# Designing an antibody Fv against the sulfurtransferase TusA

The target is the sulfurtransferase TusA from Pseudomonadota: MEAKQTLDARGLNCPLPILRTKKSLISLQSGETLKVISTDPGSLKDMSSFCSQTGNELLSSQQQGKDFEFVIRKA

The starting Fv, numbered sequentially along each chain: VH: EVQLVESGGGLVQPGGSLRLSCAASGFTLSEGGIHWVRQAPGKGLEWVASIYLYNGSTSYADSVKGRFTISADTSKNTAYLQMNSLRAEDTAVYYCARNFFEVSPNDYILTGMDYWGQGTLVTVSS VL: DIQMTQSPSSLSASVGDRVTITCRASQSIDDELAWYQQKPGKAPKLLIYSASTLQSGVPSRFSGSRSGTDFTLTISSLQPEDFATYYCQQDFQRPYTFGQGTKVEIK

The two are predicted to dock like this:
């Protein structure tokens, strides 16, 4: 999936993937998308909760081996 | 004023159990993580366990995994370390500490452990 | 696990000296490194986090820097109250490992 920005958060543990996702979204405009790659299993729940609480849209959530890939549209 | 106060240390026999408490004041536990760090007599610092309340994530050093449990009670603003099956090598001063989610105009940063308790001594000896 | 190799293990210095302590990570940890000062019988005190950000209330003679996986704590002009043991710690991923410490002693 083509995204405006990609955040490589592999190797990071909670809470760093969420904190870095928040930081990356600041630089985007409404409607632009961020791809996040994580290896922290907690990211599945954290990204879903983050998007629900902030109004950002979680467009996809996929697992490829040990990697979790998220695509988030900024609200 | 941010403070952390540990309690519950003491002398215990090998195989015994202790529960440490870390009472927090001046901040809410959900604003970062709570950590236990220990220091054996004359030795360096060793991270033991962490909890992040915002998502309930816990983690443990391999040396304590399966024996120690970190938890928190938000209504009492207190974290705990339940220590079971204690061994002589668990003898140390146990500190609780917090890190924090620092927010600035352009950053969301995880601080280091900016506040520490005074420590509570656990001695595991026959 | 990420190993933090700290050097030197001890040093002797005089008041007014410039002191440099290094810490090497066994893998990339970005800027996720903190420095602590500990005096005998006391809890550690945070000096620097995110490799180079000075903690509030810490004197400006303390500074931190990074070059790749090498991190440096510098005390520009050592004061009597700075004789202590210093630790680095990575908070990139758990377990949040510490360096073994550097004891700074009076010469």
């Amino acid at each position: 999936m083509e995204a405006k920005q990609t955040l490589d958060a592999r190797g990071l543990n909670c809470p760093l993937p969420i904190l870095r996702t928040k930081k990356s979204l600041i630089s985007l405009q409404s409607g632009e998308t961020l791809k996040v790659i994580s290896t922290d299993p907690g990211s599945l729940k954290d990204m879903s909760s983050f998007c629900s609480q902030t109004g950002n849209e979680l467009l996809s959530s996929q697992q490829q081996g040990k990697d979790f890939e998220f695509v988030i549209r900024k609200a | 004023e941010v403070q952390l106060v540990e309690s519950g240390g003491g002398l215990v026999q090998p195989g015994g159990s202790l529960r440490l408490s870390c009472a927090a004041s001046g901040f809410t536990l959900s604003e970062g993580g709570i950590h236990w760090v220990r220091q054996a007599p004359g030795k360096g610092l060793e991270w033991v366990a962490s909890i992040y309340l915002y998502n309930g994530s816990t983690s443990y050093a391999d040396s304590v995994k399966g024996r120690f449990t970190i938890s928190a009670d938000t209504s009492k603003n207190t974290a705990y370390l339940q220590m079971n099956s204690l061994r002589a090598e668990d003898t140390a001063v146990y500190y609780c500490a917090r890190n924090f989610f620092e927010v600035s105009p352009n950053d969301y940063i995880l601080t280091g452990m900016d506040y520490w308790g005074q420590g509570t001594l656990v001695t595991v000896s026959s | 696990d990420i190993q933090m190799t700290q050097s030197p293990s001890s040093l002797s210095a005089s008041v007014g000296d410039r002191v440099t302590i290094t810490c090497r990570a066994s893998q990339s940890i970005d800027d996720e490194l903190a420095w602590y000062q500990q005096k005998p019988g006391k809890a550690p005190k945070l000096l620097i986090y995110s490799a180079s950000t000075l903690q509030s209330g810490v004197p400006s003679r303390f500074s931190g820097s990074r070059s790749g996986t090498d991190f440096t704590l510098t005390i520009s002009s050592l004061q009597p109250e700075d004789f202590a043991t210093y630790y680095c710690q990575q908070d990139f991923q758990r377990p949040y490992t510490f360096g073994q410490g550097t004891k700074v002693e009076i010469k």

All structures and effects on binding described here are computed predictions rather than measurements.

## Heavy N55H

What happens when histidine replaces heavy N55 in CDR-H2?

The swap brings a large predicted loss. The asparagine rests against target D46 and hydrogen bonds to it, whereas the variant cannot be placed reliably on TusA. The bulkier ring may be unable to reproduce that close polar fit.

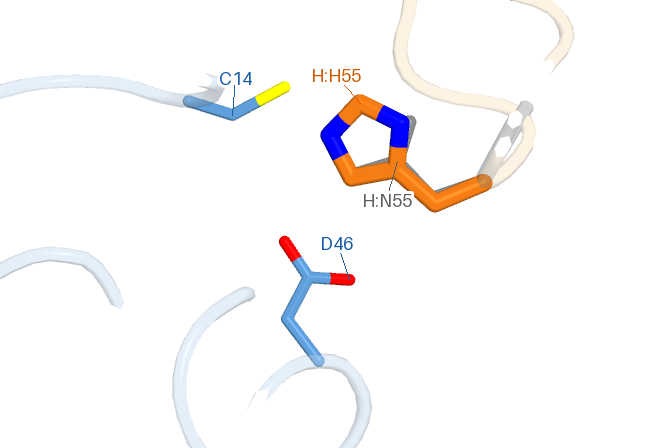
Heavy N55H is laid onto the parent's pose near target C14 and D46, with the old side chain gray, the new one orange and target residues blue. Throughout, dashed lines are the polar contacts of just the one model drawn; the text counts only contacts that most of the models share.

## Heavy Y52I/S57N

How does CDR-H2 respond to isoleucine at heavy 52 and asparagine at heavy 57?

The pair produces a large predicted loss. In the parent, heavy Y52 covers target C14 and P15, while heavy S57 just grazes C14. The variant has no dependable binding pose. Removing an aromatic face from the proline is a plausible cause, but the swaps cannot be judged separately.

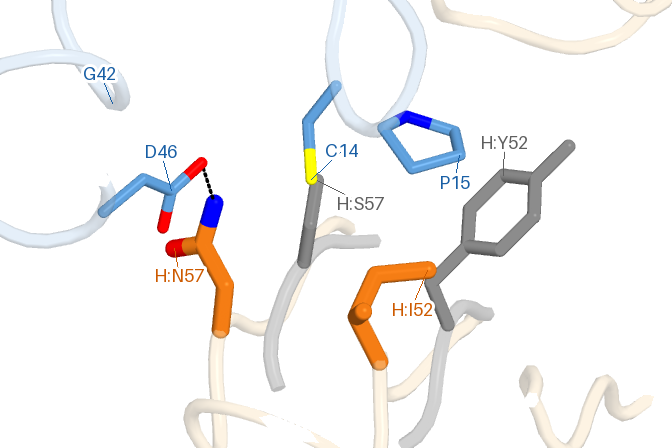
Heavy Y52I/S57N is shown with target C14, P15, G42 and D46.

## Light R94M

Can methionine stand in for light R94 in CDR-L3?

This variant shows a predicted loss. Light R94 hydrogen bonds to target N13 through its backbone, and with methionine the Fv's placement becomes uncertain. Since methionine has the same backbone, that contact alone does not explain the result.

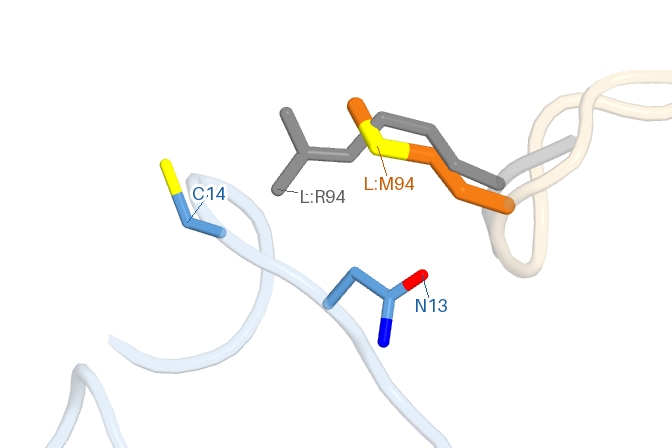
Light R94M is overlaid on the parent's pose beside target N13 and C14.

## Heavy S57R

What does arginine do at heavy 57 in CDR-H2?

It gives a predicted gain, and heavy S57R enters the parent sequence. Where serine hardly reaches target C14, arginine lies against it and forms a salt bridge with target D40. Heavy D107 also settles against target K23. Arginine probably suits this spot because its long stem can cover the cysteine while delivering a positive charge to the acid.

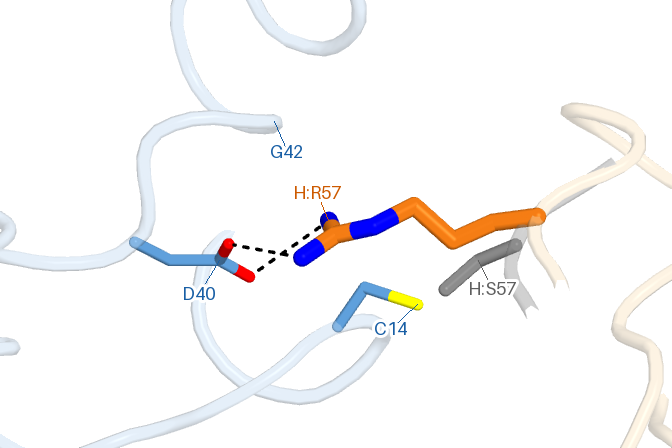
Heavy S57R is shown with target C14, D40 and G42.

## Light D91R

What follows from reversing the charge of light D91 in CDR-L3?

A large predicted loss follows. Both aspartate and arginine only skim target L16. Elsewhere, heavy R57 gains a salt bridge to target D46, and heavy Y108 leaves target I26. The direct contacts offer little explanation, though a long, positive side chain might disturb the neighboring loops.

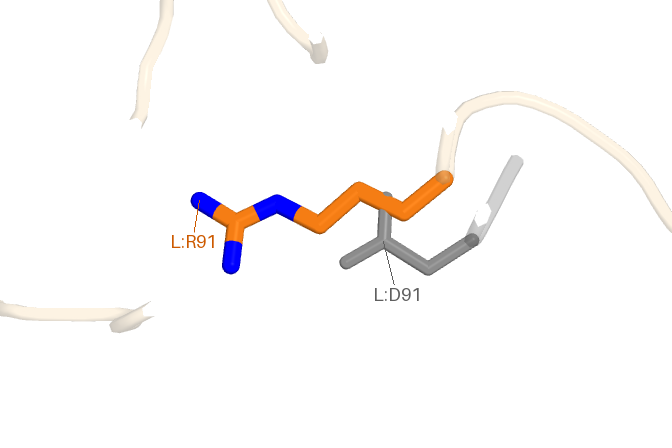
Light D91R is shown with no target residue close enough to draw.

## Heavy V103F

How does phenylalanine fare in place of heavy V103 in CDR-H3?

Predicted binding is essentially unchanged, so the parent sequence keeps valine. Valine has no consistent target contact, while phenylalanine nestles among target I18, L19, K22 and F50. Heavy Y54 also reaches target I18, and heavy Y108 moves from target K22 and I26 to R20 and K23. The rearrangement may offset whatever the added hydrophobic contact contributes.

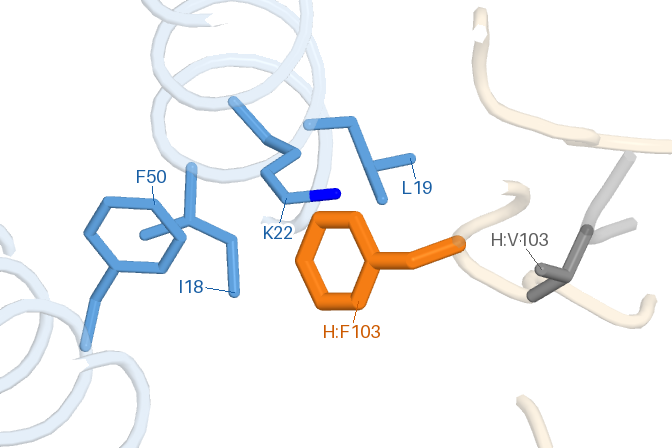
Heavy V103F appears with target I18, L19, K22 and F50, with the parent laid onto the variant's pose.

## Light F92L

What if light F92 in CDR-L3 becomes leucine?

The result is a predicted gain, and light F92L joins heavy S57R in the parent sequence. Leucine preserves the hydrophobic contact with target L12 and adds a hydrogen bond between its own backbone and that of target N13. The smaller side chain may let the two backbones approach more comfortably.

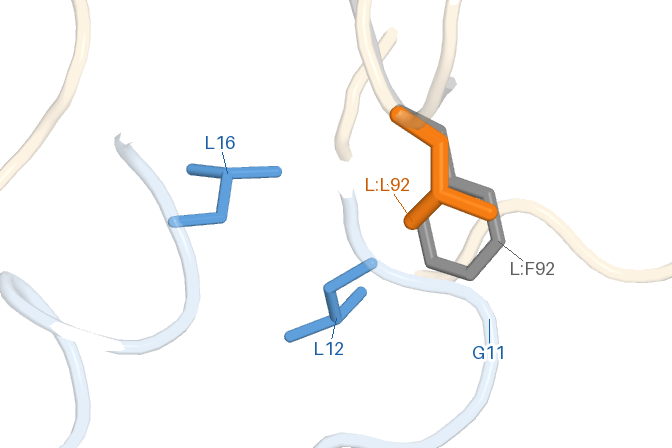
Light F92L is shown with target G11, L12 and L16.

## Light E32I

How does isoleucine compare with glutamate at light 32 in CDR-L1?

It causes a large predicted loss. Glutamate leans on target L16 and forms a salt bridge with target R20, but isoleucine merely brushes R20. The bonds from heavy D107 to target K23 and from light L92 to target N13 also disappear, and new heavy-chain contacts with target C14 and K22 do not compensate. This position appears to need a negative partner for the arginine.

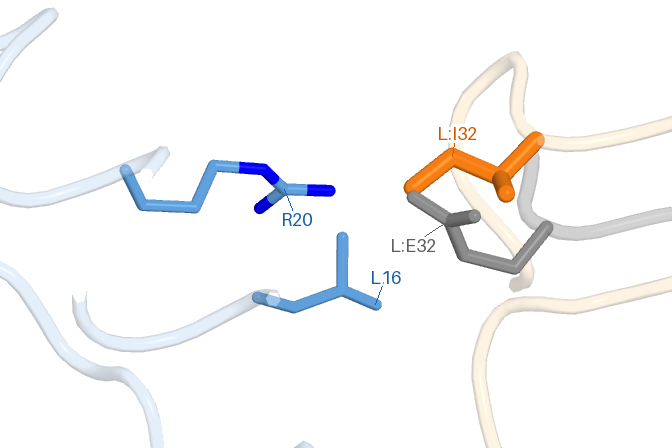
Light E32I is shown beside target L16 and R20.

## Heavy F101L/D107S

What comes of putting leucine at heavy 101 and serine at heavy 107 in CDR-H3?

Together they give a large predicted loss. Heavy 101 trades its contact with target P15 for one with L19. Heavy 107 gives up its salt bridge to target K23 and finds no lasting replacement. Around target N13, light L92 and Q93 lose contacts while light R94 gains one. Either swap, or both, could be responsible.

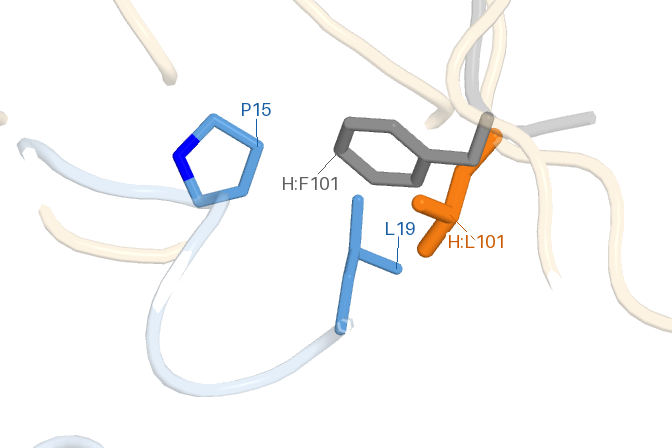
Heavy F101L is shown with target P15 and L19.

## Heavy Y52F/P105D

What is the effect of phenylalanine at heavy 52 in CDR-H2 combined with aspartate at heavy 105 in CDR-H3?

The combination yields a predicted gain, and both swaps pass into the parent sequence. Phenylalanine sits against target P15 as tyrosine does. Proline only grazes target I26, whereas aspartate engages target K22 through a salt bridge and a backbone hydrogen bond.

The backbones of heavy E102 and V103 now bond to that lysine too, and V103 meets target Q53. In exchange, heavy D107 releases target K23 and heavy Y108 leaves target L19. Replacing the rigid proline with an acid may let the loop gather around K22, although neither swap is tested alone.

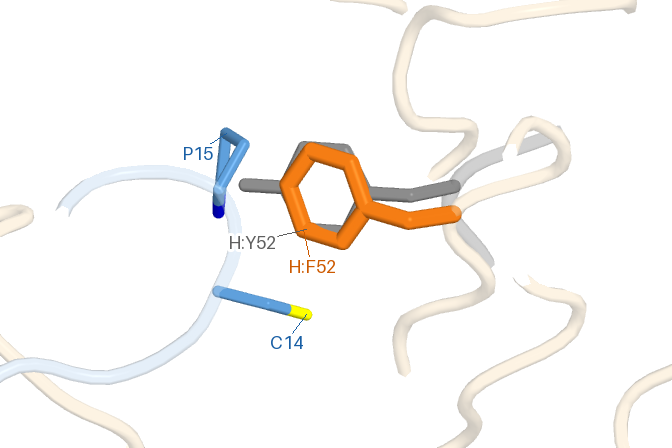
Heavy Y52F is shown beside target C14 and P15.

## Heavy Y54M/light L92M

Can methionine serve at both heavy 54 in CDR-H2 and light 92 in CDR-L3?

The predicted loss is large. In the parent, heavy Y54 lies against target P15 and D46 and hydrogen bonds to the latter, while light L92 touches target L12. No trustworthy pose emerges for the variant. Methionine lacks tyrosine's ring and hydroxyl, which could account for the result, but the light-chain swap may contribute.

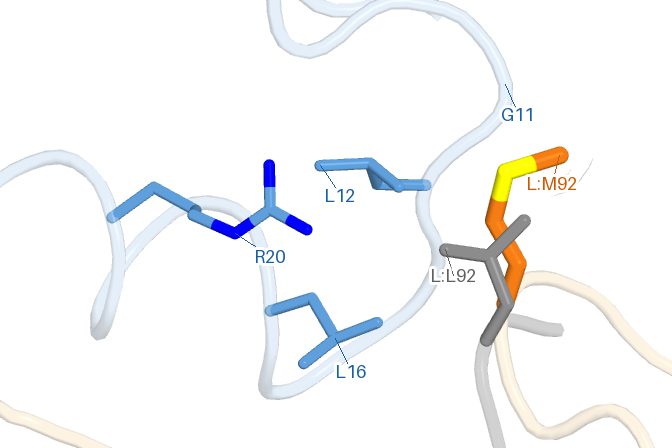
Light L92M is shown with target G11, L12, L16 and R20.

## Heavy S104I

What happens when heavy S104 in CDR-H3 becomes isoleucine?

The variant suffers a large predicted loss. Serine has only glancing contact with target K22, Q53 and T54, and isoleucine makes no steady contact. Heavy E102 and V103 lose their backbone bonds to target K22, while heavy N106 reaches target I26 and heavy D107 returns to target K23. A bulky, branched side chain seems incompatible with the loop shape that surrounds K22.

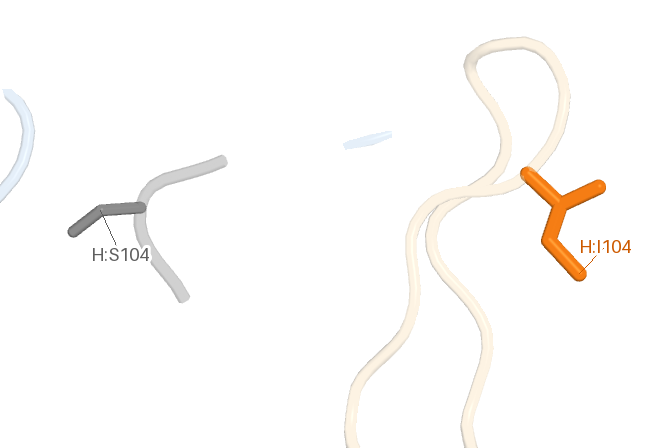
Heavy S104I is shown with the parent laid onto the variant's pose and no target residue near enough to draw.

## Heavy V103F

How does phenylalanine at heavy 103 behave in the present parent sequence?

This time it brings a large predicted loss. Valine now contacts target F50 and Q53 and bonds to target K22 through its backbone. Phenylalanine instead lies against target I18, L19 and K22, without that bond. Heavy E102 also loses its bond to K22, and heavy Y54 parts from target D46, which pairs with heavy R57. The swap that was neutral earlier probably costs more once valine has a role in the interface.

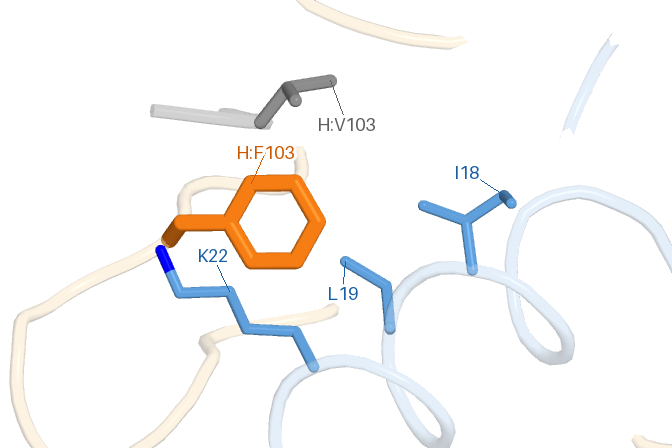
Heavy V103F appears with target I18, L19 and K22, with the parent overlaid on the variant's pose.

## Heavy N55V/light D91E

What do valine at heavy 55 in CDR-H2 and glutamate at light 91 in CDR-L3 do together?

They lead to a large predicted loss, with no reliable placement on the target. Valine's side chain cannot make the hydrogen bond that asparagine offers target D46. Light D91, which only skims target L16, keeps its charge but grows longer. The earlier histidine result casts suspicion on heavy 55, without clearing the glutamate.

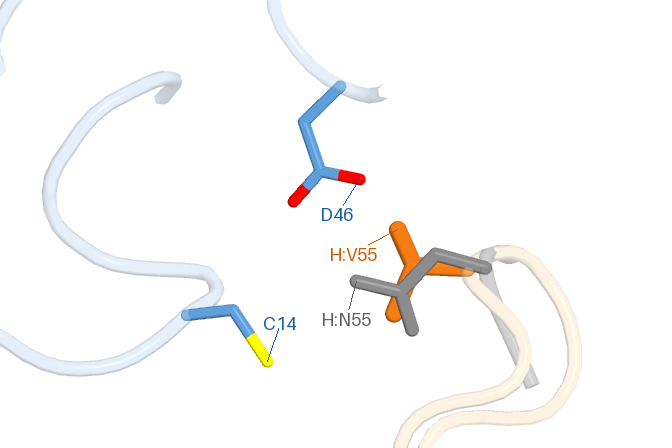
Heavy N55V is laid onto the parent's pose near target C14 and D46.

## Light E32Y

Can tyrosine take over from light E32 in CDR-L1?

A large predicted loss results. Glutamate contacts target L16 and pairs with target R20, while the tyrosine variant's pose is too uncertain to interpret. With an aliphatic and an aromatic replacement both faring poorly, the negative charge looks like the important feature.

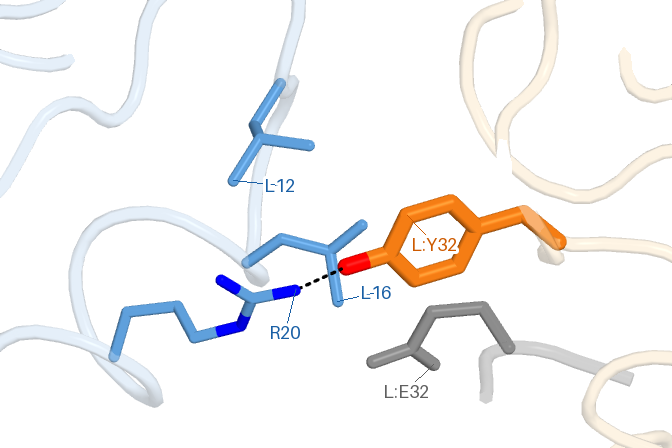
Light E32Y is shown with target L12, L16 and R20.

## Light D91R

What does arginine at light 91 do now that the parent sequence includes light F92L and heavy Y52F/P105D?

It again gives a large predicted loss. Contact with target L16 stays marginal, but heavy V103 loses its bond to target K22 and its contact with Q53, and heavy Y108 also leaves K22. New contacts from heavy Y54 to target C14 and heavy L110 to target L19 do not make up the difference. The effect is probably indirect, passing through CDR-H3.

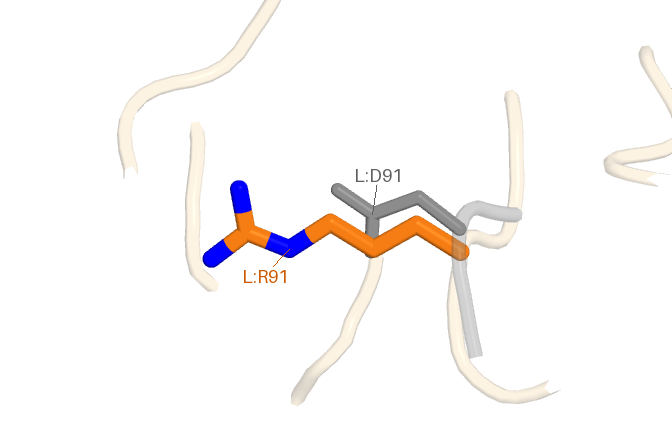
Light D91R appears without target residues, as none is close enough to draw.

## Light D91N

How does asparagine, similar in size to aspartate but uncharged, fare at light 91?

There is a predicted loss, though a milder one than with arginine. The position still only brushes target L16. Nearby, light R94 gives up its contact and hydrogen bond with target C14 and leans on target N13. The aspartate's charge may help hold CDR-L3 in shape.

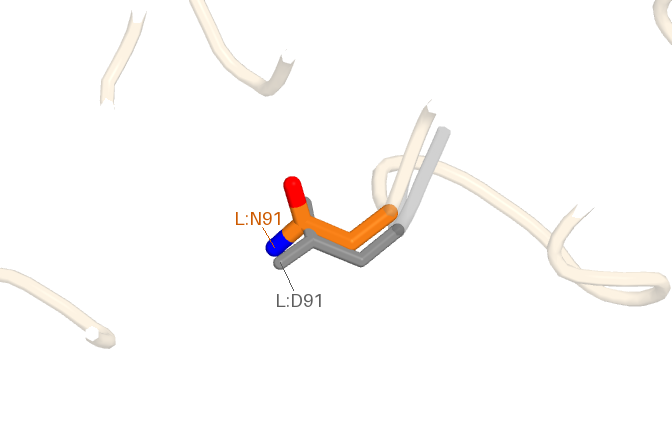
Light D91N is shown with no target residue near enough to include.

## Heavy N106D/light Q93R

What results from aspartate at heavy 106 in CDR-H3 alongside arginine at light 93 in CDR-L3?

The pair incurs a large predicted loss. Heavy 106 loses its faint contact with target K22 and I26. Light 93 keeps its hydrogen bond to the backbone of target G11 and now also rests against that residue. However, heavy D105 loses its salt bridge to target K22, heavy V103 leaves target Q53, and light R94 loosens from target C14. A further acid beside heavy D105 may unsettle the loop, but the swaps' effects cannot be separated.

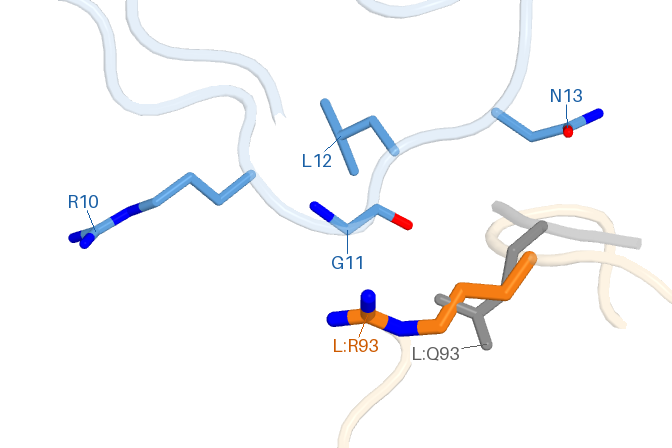
Light Q93R is shown with target R10, G11, L12 and N13.

## The final design: heavy Y52F/S57R/P105D and light F92L

The best design overall shows a large predicted gain over the start and has a confidently modelled interface. Its sequence is: VH: EVQLVESGGGLVQPGGSLRLSCAASGFTLSEGGIHWVRQAPGKGLEWVASIFLYNGRTSYADSVKGRFTISADTSKNTAYLQMNSLRAEDTAVYYCARNFFEVSDNDYILTGMDYWGQGTLVTVSS VL: DIQMTQSPSSLSASVGDRVTITCRASQSIDDELAWYQQKPGKAPKLLIYSASTLQSGVPSRFSGSRSGTDFTLTISSLQPEDFATYYCQQDLQRPYTFGQGTKVEIK

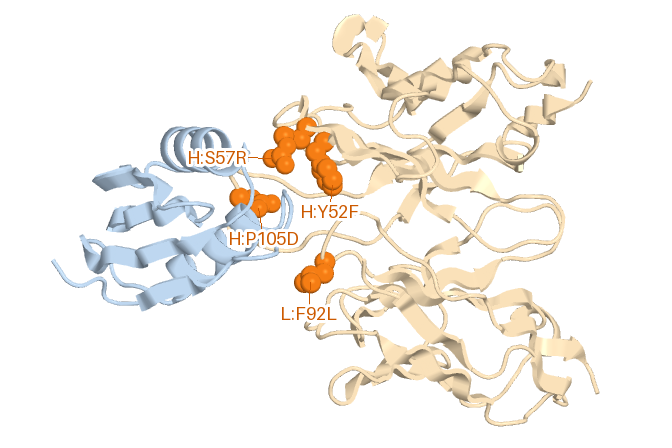
The whole final complex is shown with the target pale blue, the binder pale orange and side chains that differ from the start as orange spheres.

## What does TusA want from a binder?

Around target C14 and P15, the predictions favor aromatic rings at heavy 52, 54 and 101, supported by heavy L110, although the evidence for the rings comes from paired swaps. The nearby acids suit hydrogen-bonding or positive partners: heavy Y54 and N55 for target D46, and heavy R57 for target D40.

The target's basic helix is best met by acids and backbone hydrogen bonds. Light D30 and E32 pair with target R20. Heavy D105 pairs with target K22, which the CDR-H3 backbone also surrounds, while heavy Y108 covers target K22, K23 and I26. This arrangement favors compact residues at heavy 103 and 104, here valine and serine.

Along target G11 to C14, the predictions favor leucine at light 92, with light Q93 and R94 supplying hydrogen bonds. They also favor keeping light D91, despite its minimal contact.

The swaps to avoid, by these predictions, are those that remove the charge at light 32 or 91, replace heavy N55 or light R94, or add bulk at heavy 103 or 104 once the loop surrounds target K22.